Researcher: The target is a bacterial PIN domain-containing protein, with the sequence MLLLDTCTLLWLVLDQDKLSARAKEAIQKNRASLFVSGISGFEVALLVKKGQLQLPISPNLWMQNCLRLHGLGEIPISIEVASQSVFLKEIHKDPADRFIIATAIANKLSILTPDKKIAEYSHVKVIW

The starting minibinder is DELRRETLHVFSFAIRARRELRARGDERALARLERVLREQGFGSEEELRRGRDRVRRDGVSEAARRFFDAMADASLKLAVLRRFNQ

Here is the predicted structure of the unmutated complex.
């Protein structure tokens, strides 16, 4: 069961050449068990607000299309995840990435991400 | 209403995205966008502007609705990522 970070989601949708060979293999082997966190919806919307991502439709509808067309499940942000993210070691400081890390820990997921700082967390398995 | 606002946004996105993709030389992304625009009868910037003006003035026609639906269906491939940092 794999949790995609927002970067990996964007590359899966927009530029699959940026995915590593190992990431592509993991996606193929886990097609029925791919997930994204609700925090990726926040991150996509923020990229749109900042002008770094332009979408033809709302971020919400675009994300729903991503889930549908790529067979991704959404993991909502729980109180457990939100509160636990605050107490993670200060290896990674970005709140959104800390939500993704806490989501993976709480749900026993491997994270599909190029981010080497996430791999430094002892309770998290990273694939790239 | 919400549909009118969303449809106006799609026209505005098409104008802005075409200009940006052309300016940065992203021929693959430009071709994807232009294919959808041509198929829907909005292949030129003039056609896009007239279509947007008609929606502002008269609301969402069937042609404008089909254009919105086509852009929404293709939306994953039509996103324009300017910069992305972890």
């Amino acid at each position: 069961m794999l949790l995609l970070d927002t970067c990996t989601l964007l590359w899966l949708v927009l530029d699959q050449d940026k995915l590593s060979a190992r990431a592509k293999e993991a996606i193929q082997k886990n097609r029925a068990s791919l997930f994204v966190s609700g925090i990726s919806g926040f991150e996509v919307a923020l990229l749109v607000k900042k002008g770094q991502l332009q979408l033809p439709i709302s971020p919400n509808l675009w994300m729903q299309n991503c889930l549908r067309l790529h067979g991704l499940g959404e993991i909502p942000i729980s109180i457990e995840v939100a509160s636990q993210s605050v107490f993670l070691k200060e290896i990674h400081k970005d709140p959104a990435d800390r939500f993704i890390i806490a989501t993976a820990i709480a749900n026993k997921l491997s994270i599909l991400t190029p981010d080497k700082k996430i791999a430094e967390y002892s309770h998290v398995k990273v694939i790239w | 209403d919400e549909l009118r606002r969303e449809t106006l946004h799609v026209f505005s996105f098409a104008i802005r995205a075409r200009r940006e993709l052309r300016a940065r030389g992203d021929e693959r992304a430009l071709a994807r966008l232009e294919r959808v625009l041509r198929e829907q009868g909005f292949g030129s910037e003039e056609e896009l502007r007239r279509g947007r003006d008609r929606v502002r003035r008269d609301g969402v026609s069937e042609a404008a609705r089909r254009f919105f639906d086509a852009m929404a269906d293709a939306s994953l491939k039509l996103a324009v990522l300017r910069r992305f940092n972890q």

Modeller: All structures and outcomes here are computed predictions, not experimental measurements.

Researcher: In the first trial, how does V10L/R83T in the binder affect predicted binding?

Modeller: It drops sharply, and the model cannot place the binder reliably. Val10 and Arg83 only graze the target's Pro56 and Gln52, so their contacts don't explain the loss.

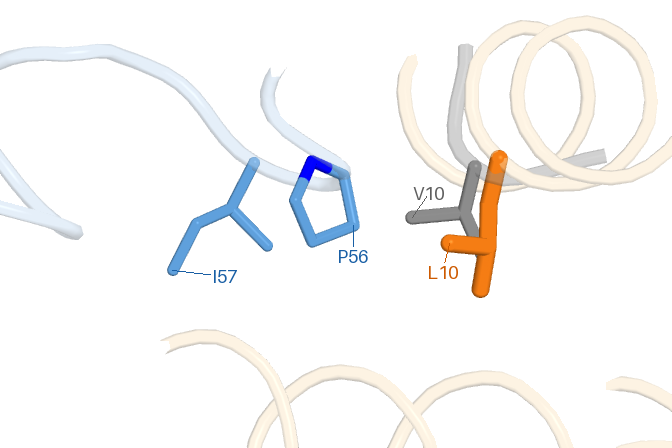
V10L near target Pro56 and Ile57, with the old side chain gray, the new one orange and target residues blue. Dashes in these pictures mark polar contacts in a single prediction; some don't hold up in repeat predictions, and the text doesn't count them.

Researcher: True or false: A72F/R82W would cost the binder some binding.

Modeller: False; it gains predicted binding and becomes the parent sequence. In helix 4, Phe72 keeps alanine's backbone hydrogen bond to target Asn65 and adds packing against Ile57, Leu61 and Asn65, a largely nonpolar patch that plausibly suits a ring. In the binder's tail, Trp82 keeps arginine's backbone bond to target Gln52 and also reaches Gln54. Binder Glu6 gains contacts with target Ser58 and Leu61. Either mutation could be responsible.

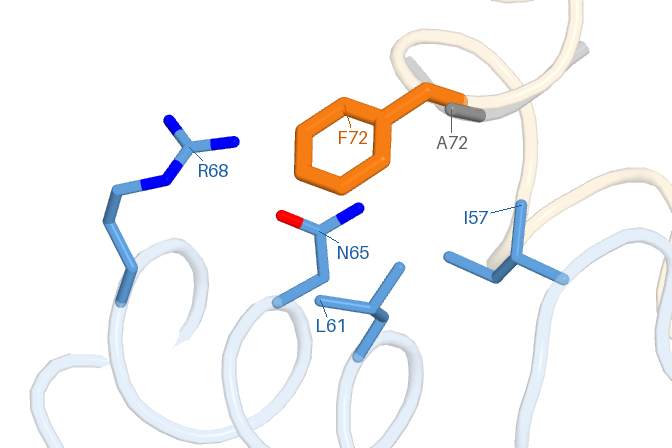
A72F with target Ile57, Leu61 and Asn65.

Researcher: Is L76M/Q86I expected to be affinity-enhancing or affinity-reducing?

Modeller: Expected to be reducing. Leu76, in helix 4, lies against target Val13, Asn65, Cys66 and Leu69. The longer methionine trades Asn65 for His70, while binder Leu81 loses target Leu14. Ile86 adds only a glancing touch on the target's Thr6 and Cys7.

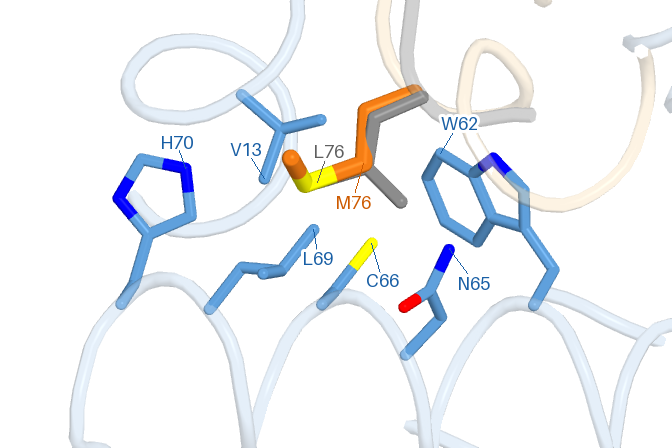
L76M with target Val13, Cys66, Leu69 and His70.

Researcher: What does H9K/F84I do to predicted binding?

Modeller: It falls steeply, with no dependable pose. His9, in helix 1, hydrogen-bonds to the backbone of target Leu55 and touches Ile57. Phe84, in the tail, nestles among the target's Cys7, Leu10, Trp11 and Leu47. Flexible lysine may miss that bond, and isoleucine may underfill the hydrophobic site.

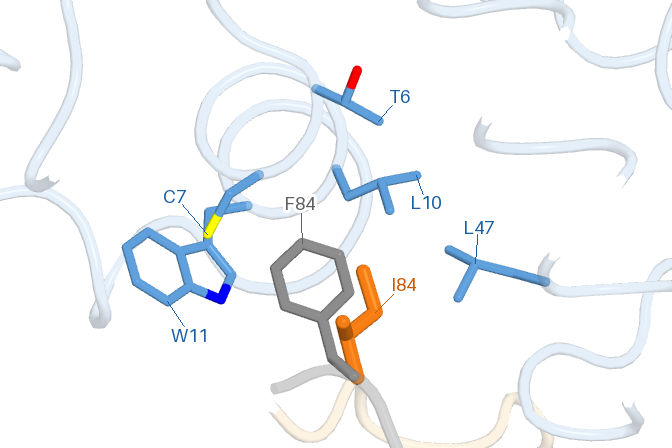
F84I with target Cys7, Leu10, Trp11 and Leu47.

Researcher: True or false: F13H/F72A would cost binding.

Modeller: True, predicted binding is lost. In helix 1, His13 meets target Gln54, Leu55 and Pro56 as phenylalanine does, but is more polar. Ala72 retains only target Ile57, and binder Glu6 loses its contacts, despite some new packing elsewhere. This fits a benefit from Phe72 without isolating it.

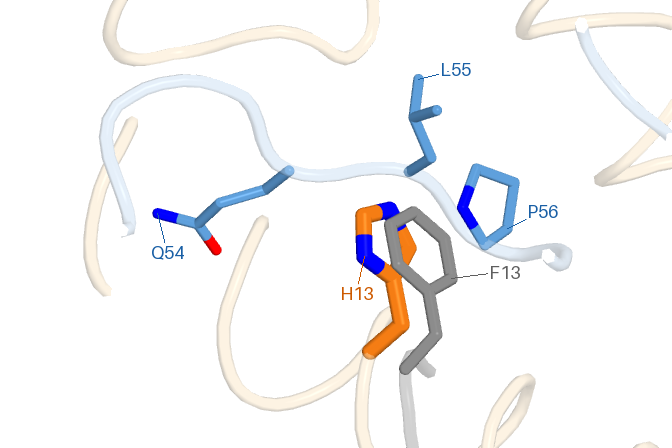
F13H with target Gln54, Leu55 and Pro56.

Researcher: Should L76F/N85Y enhance or reduce affinity?

Modeller: It is expected to reduce it greatly, leaving the binder's position uncertain. Asn85, in the tail, has no lasting target contact to lose. Phenylalanine may be too bulky for Leu76's place beside target Cys66 and Leu69, though the tyrosine could also contribute.

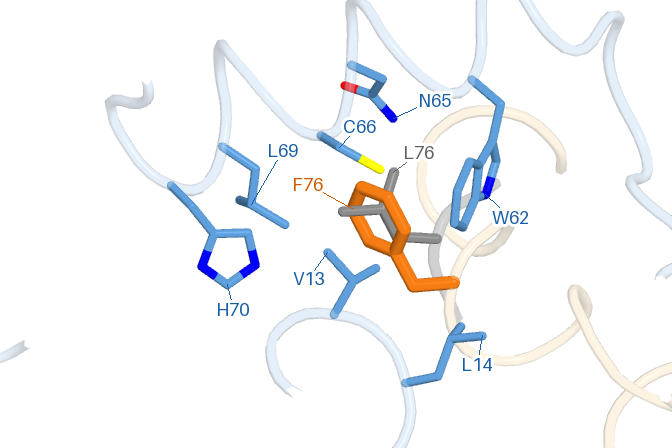
L76F with target Val13, Asn65, Cys66 and Leu69.

Researcher: How does predicted binding respond to H9L?

Modeller: It goes far down, and no trustworthy pose emerges. Leucine's side chain cannot make histidine's hydrogen bond to the target's Leu55 backbone. Given the earlier lysine variant, I infer that both the ring's shape and its polarity matter.

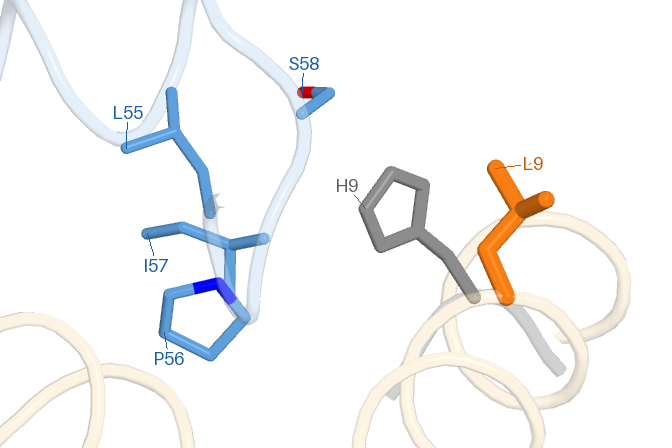
H9L laid onto the earlier design's pose, near target Leu55, Pro56 and Ile57.

Researcher: True or false: L76P would weaken binding.

Modeller: False; predicted binding improves greatly, and this becomes the parent sequence. Proline keeps target Asn65, Cys66 and Leu69 but gives up Val13. Binder Ala79 regains target Leu14, while Glu6 loses its contacts. Proline usually disrupts helices, but near the end of helix 4 its compact, rigid ring may help set up the tail. That would fit the longer methionine and phenylalanine faring poorly.

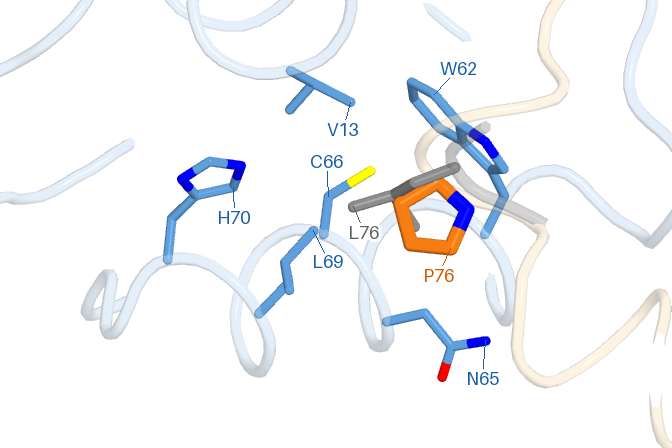
L76P with target Val13, Asn65, Cys66 and Leu69.

Researcher: Is S75I/A79N expected to raise or lower affinity?

Modeller: To lower it severely, with no convincing placement. Ser75, in helix 4, touches target Ile57 and hydrogen-bonds to Asn65, besides a backbone bond with Trp62. Ala79, just past the helix, sits against target Leu14 and Trp62. Isoleucine removes a hydroxyl, asparagine brings polarity to a hydrophobic spot, and either may crowd the interface.

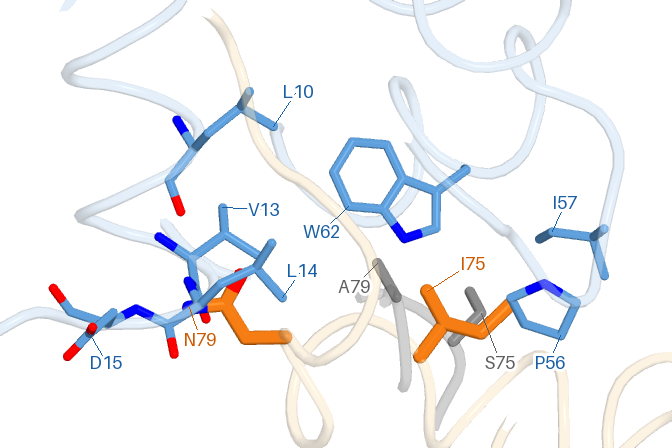
S75I/A79N laid onto the earlier design's pose, near target Leu14, Ile57 and Trp62.

Researcher: How does M71G/K77D affect the predicted favourability of binding?

Modeller: It goes down a long way. Position 71 skims target Pro56 before and after, and Asp77 loses only lysine's faint contacts with target Val13, Leu14 and Leu69. That explains little, but glycine and aspartate both favor helices less and may loosen helix 4.

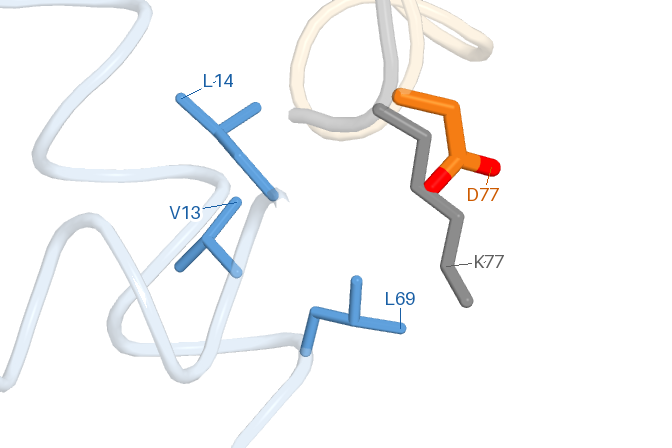
K77D with target Val13, Leu14 and Leu69.

Researcher: True or false: R16V would sacrifice some binding.

Modeller: False; predicted binding is about the same, and the parent sequence stays. Arg16, in helix 1, rests against target Gln54, which valine hardly reaches, so that contact appears dispensable.

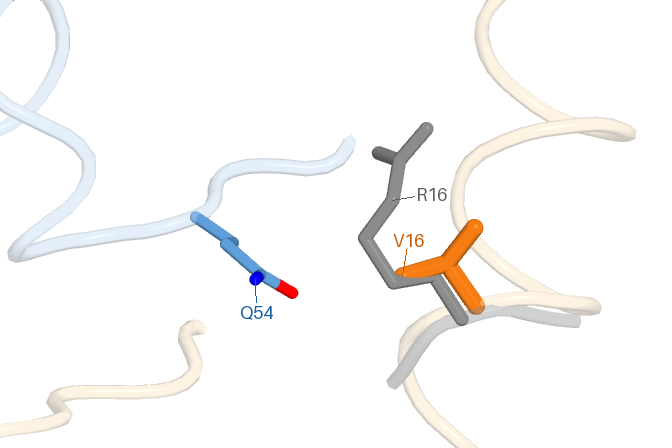
R16V with target Gln54.

Researcher: Is R28K/F72P expected to help or hurt affinity?

Modeller: To hurt it badly, and the pose becomes unreliable. Arg28, in helix 2, forms a salt bridge with target Asp17; lysine keeps the charge but has less reach. Pro72 removes the ring lying against target Ile57, Leu61 and Asn65 and, being deeper within helix 4 than Pro76, may distort it.

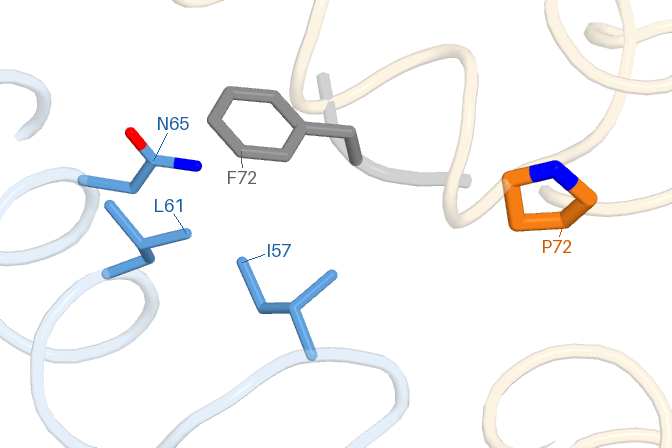
F72P laid onto the earlier design's pose, near target Ile57, Leu61 and Asn65.

Researcher: What happens to predicted binding with P76T/W82Y?

Modeller: It goes down. Thr76 meets the same target residues as proline, and Tyr82 keeps the backbone bond to target Gln52 while adding a hydrogen bond to Gln54. The contacts don't account for the decline; losing proline's rigidity might.

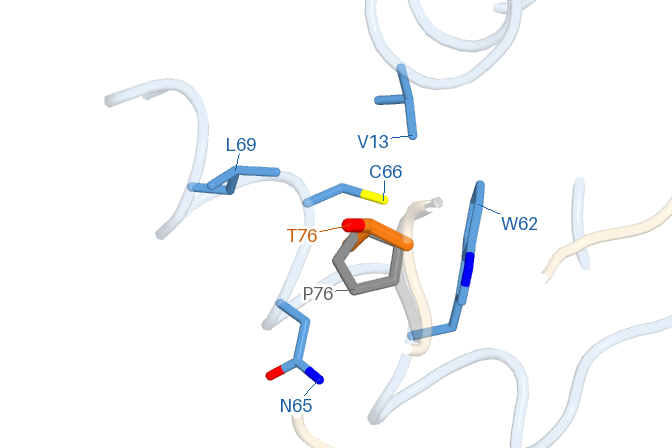
P76T with target Asn65, Cys66 and Leu69.

Researcher: True or false: A79S would cost binding.

Modeller: True, the predicted loss is large. Serine still touches target Leu14 and Trp62, and even adds a hydrogen bond to Trp62. That bond may not repay the cost of stripping water from a hydroxyl in hydrophobic surroundings, consistent with the asparagine variant.

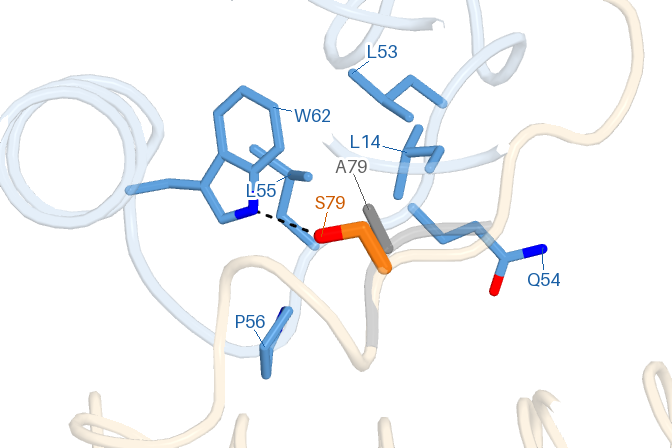
A79S with target Leu14 and Trp62.

Researcher: Is F68Y/W82R expected to enhance or reduce affinity?

Modeller: Expected to enhance it, and this becomes the parent sequence. Neither residue at position 68, in helix 4, holds a persistent target contact here. Arg82 keeps tryptophan's packing and backbone bond with target Gln52. The contacts leave the gain unexplained, although both mutations could make exposed binder surface more comfortable in water.

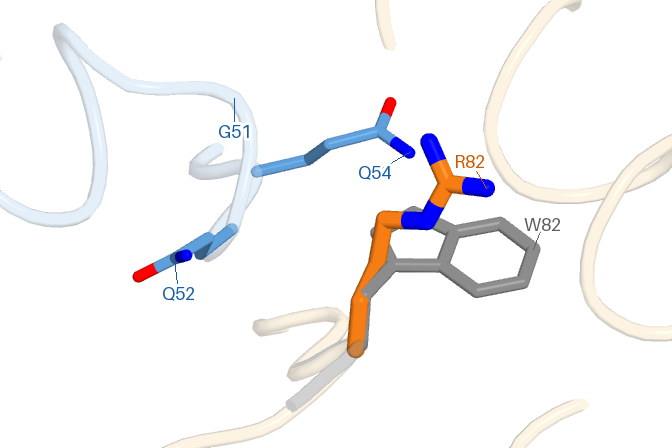
W82R with target Gly51, Gln52 and Gln54.

Researcher: How does R16A/E20I change predicted binding?

Modeller: It drops heavily, and the pose shifts. In helix 1, Ala16 loses a light touch on target Gln54, and Ile20 loses glutamate's hydrogen bond to it. Binder His9, Arg28 and Phe84 also lose contacts with target Pro56, Asp17 and Leu47, respectively. Since valine is tolerated at 16, losing Glu20 is the likelier cause.

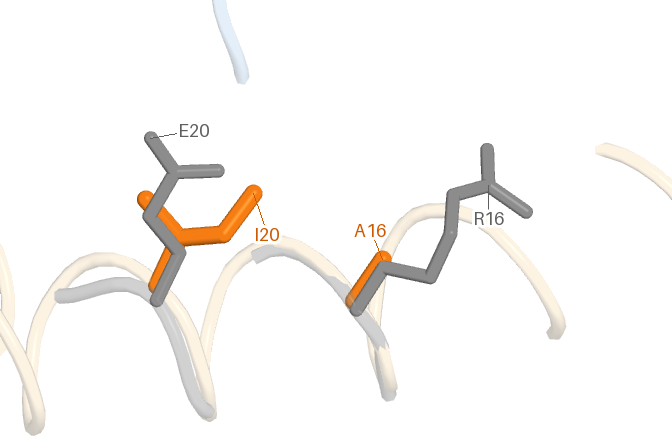
R16A/E20I with the old binder laid onto the new pose, and no target residue close enough to draw.

Researcher: Which design is best overall?

Modeller: The one carrying F68Y/A72F/L76P, with Arg82 restored. It has a confidently modelled interface and far better predicted binding than the start.

Its sequence is DELRRETLHVFSFAIRARRELRARGDERALARLERVLREQGFGSEEELRRGRDRVRRDGVSEAARRFYDAMFDASPKLAVLRRFNQ

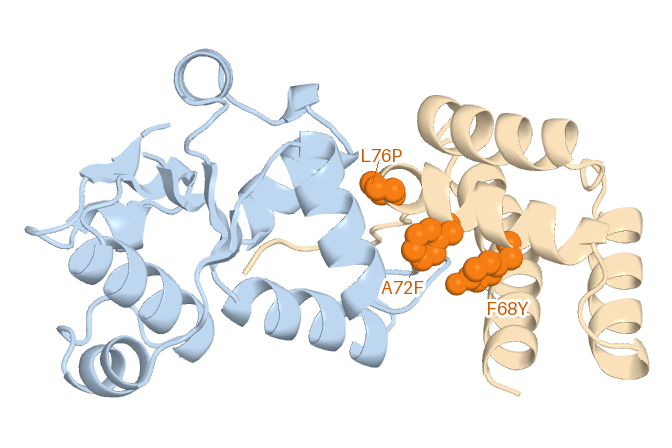
The final complex, with the target pale blue, the binder pale orange and side chains that differ from the start as orange spheres.

Researcher: What does this target want from a binder?

Modeller: The predictions favor gripping the target's loop from Gln52 to Ile57 on two sides. From helix 1, His9 bonds to the Leu55 backbone, Phe13 covers Gln54 to Pro56, and Glu20 bonds to Gln54. From the tail, binder Val80 and Arg82 pair their backbones with target Gln54 and Gln52, while Leu81 meets Leu53.

Along the target's helices, they favor an aromatic ring at binder position 72, a small hydroxyl at 75, proline at 76 and a tiny nonpolar residue at 79. They also retain Phe84 against target Leu10 and Leu47, and Arg28 opposite target Asp17. Support is firmest for His9, Pro76 and Ala79, each tested by a single mutation, while position 16 appears tolerant.

The predictions discourage replacing His9, adding polarity at 79 and, less certainly, putting bulk at 75 or 76 or weakening helix 4 before its last turn. An extra hydrogen bond does not by itself improve predicted binding.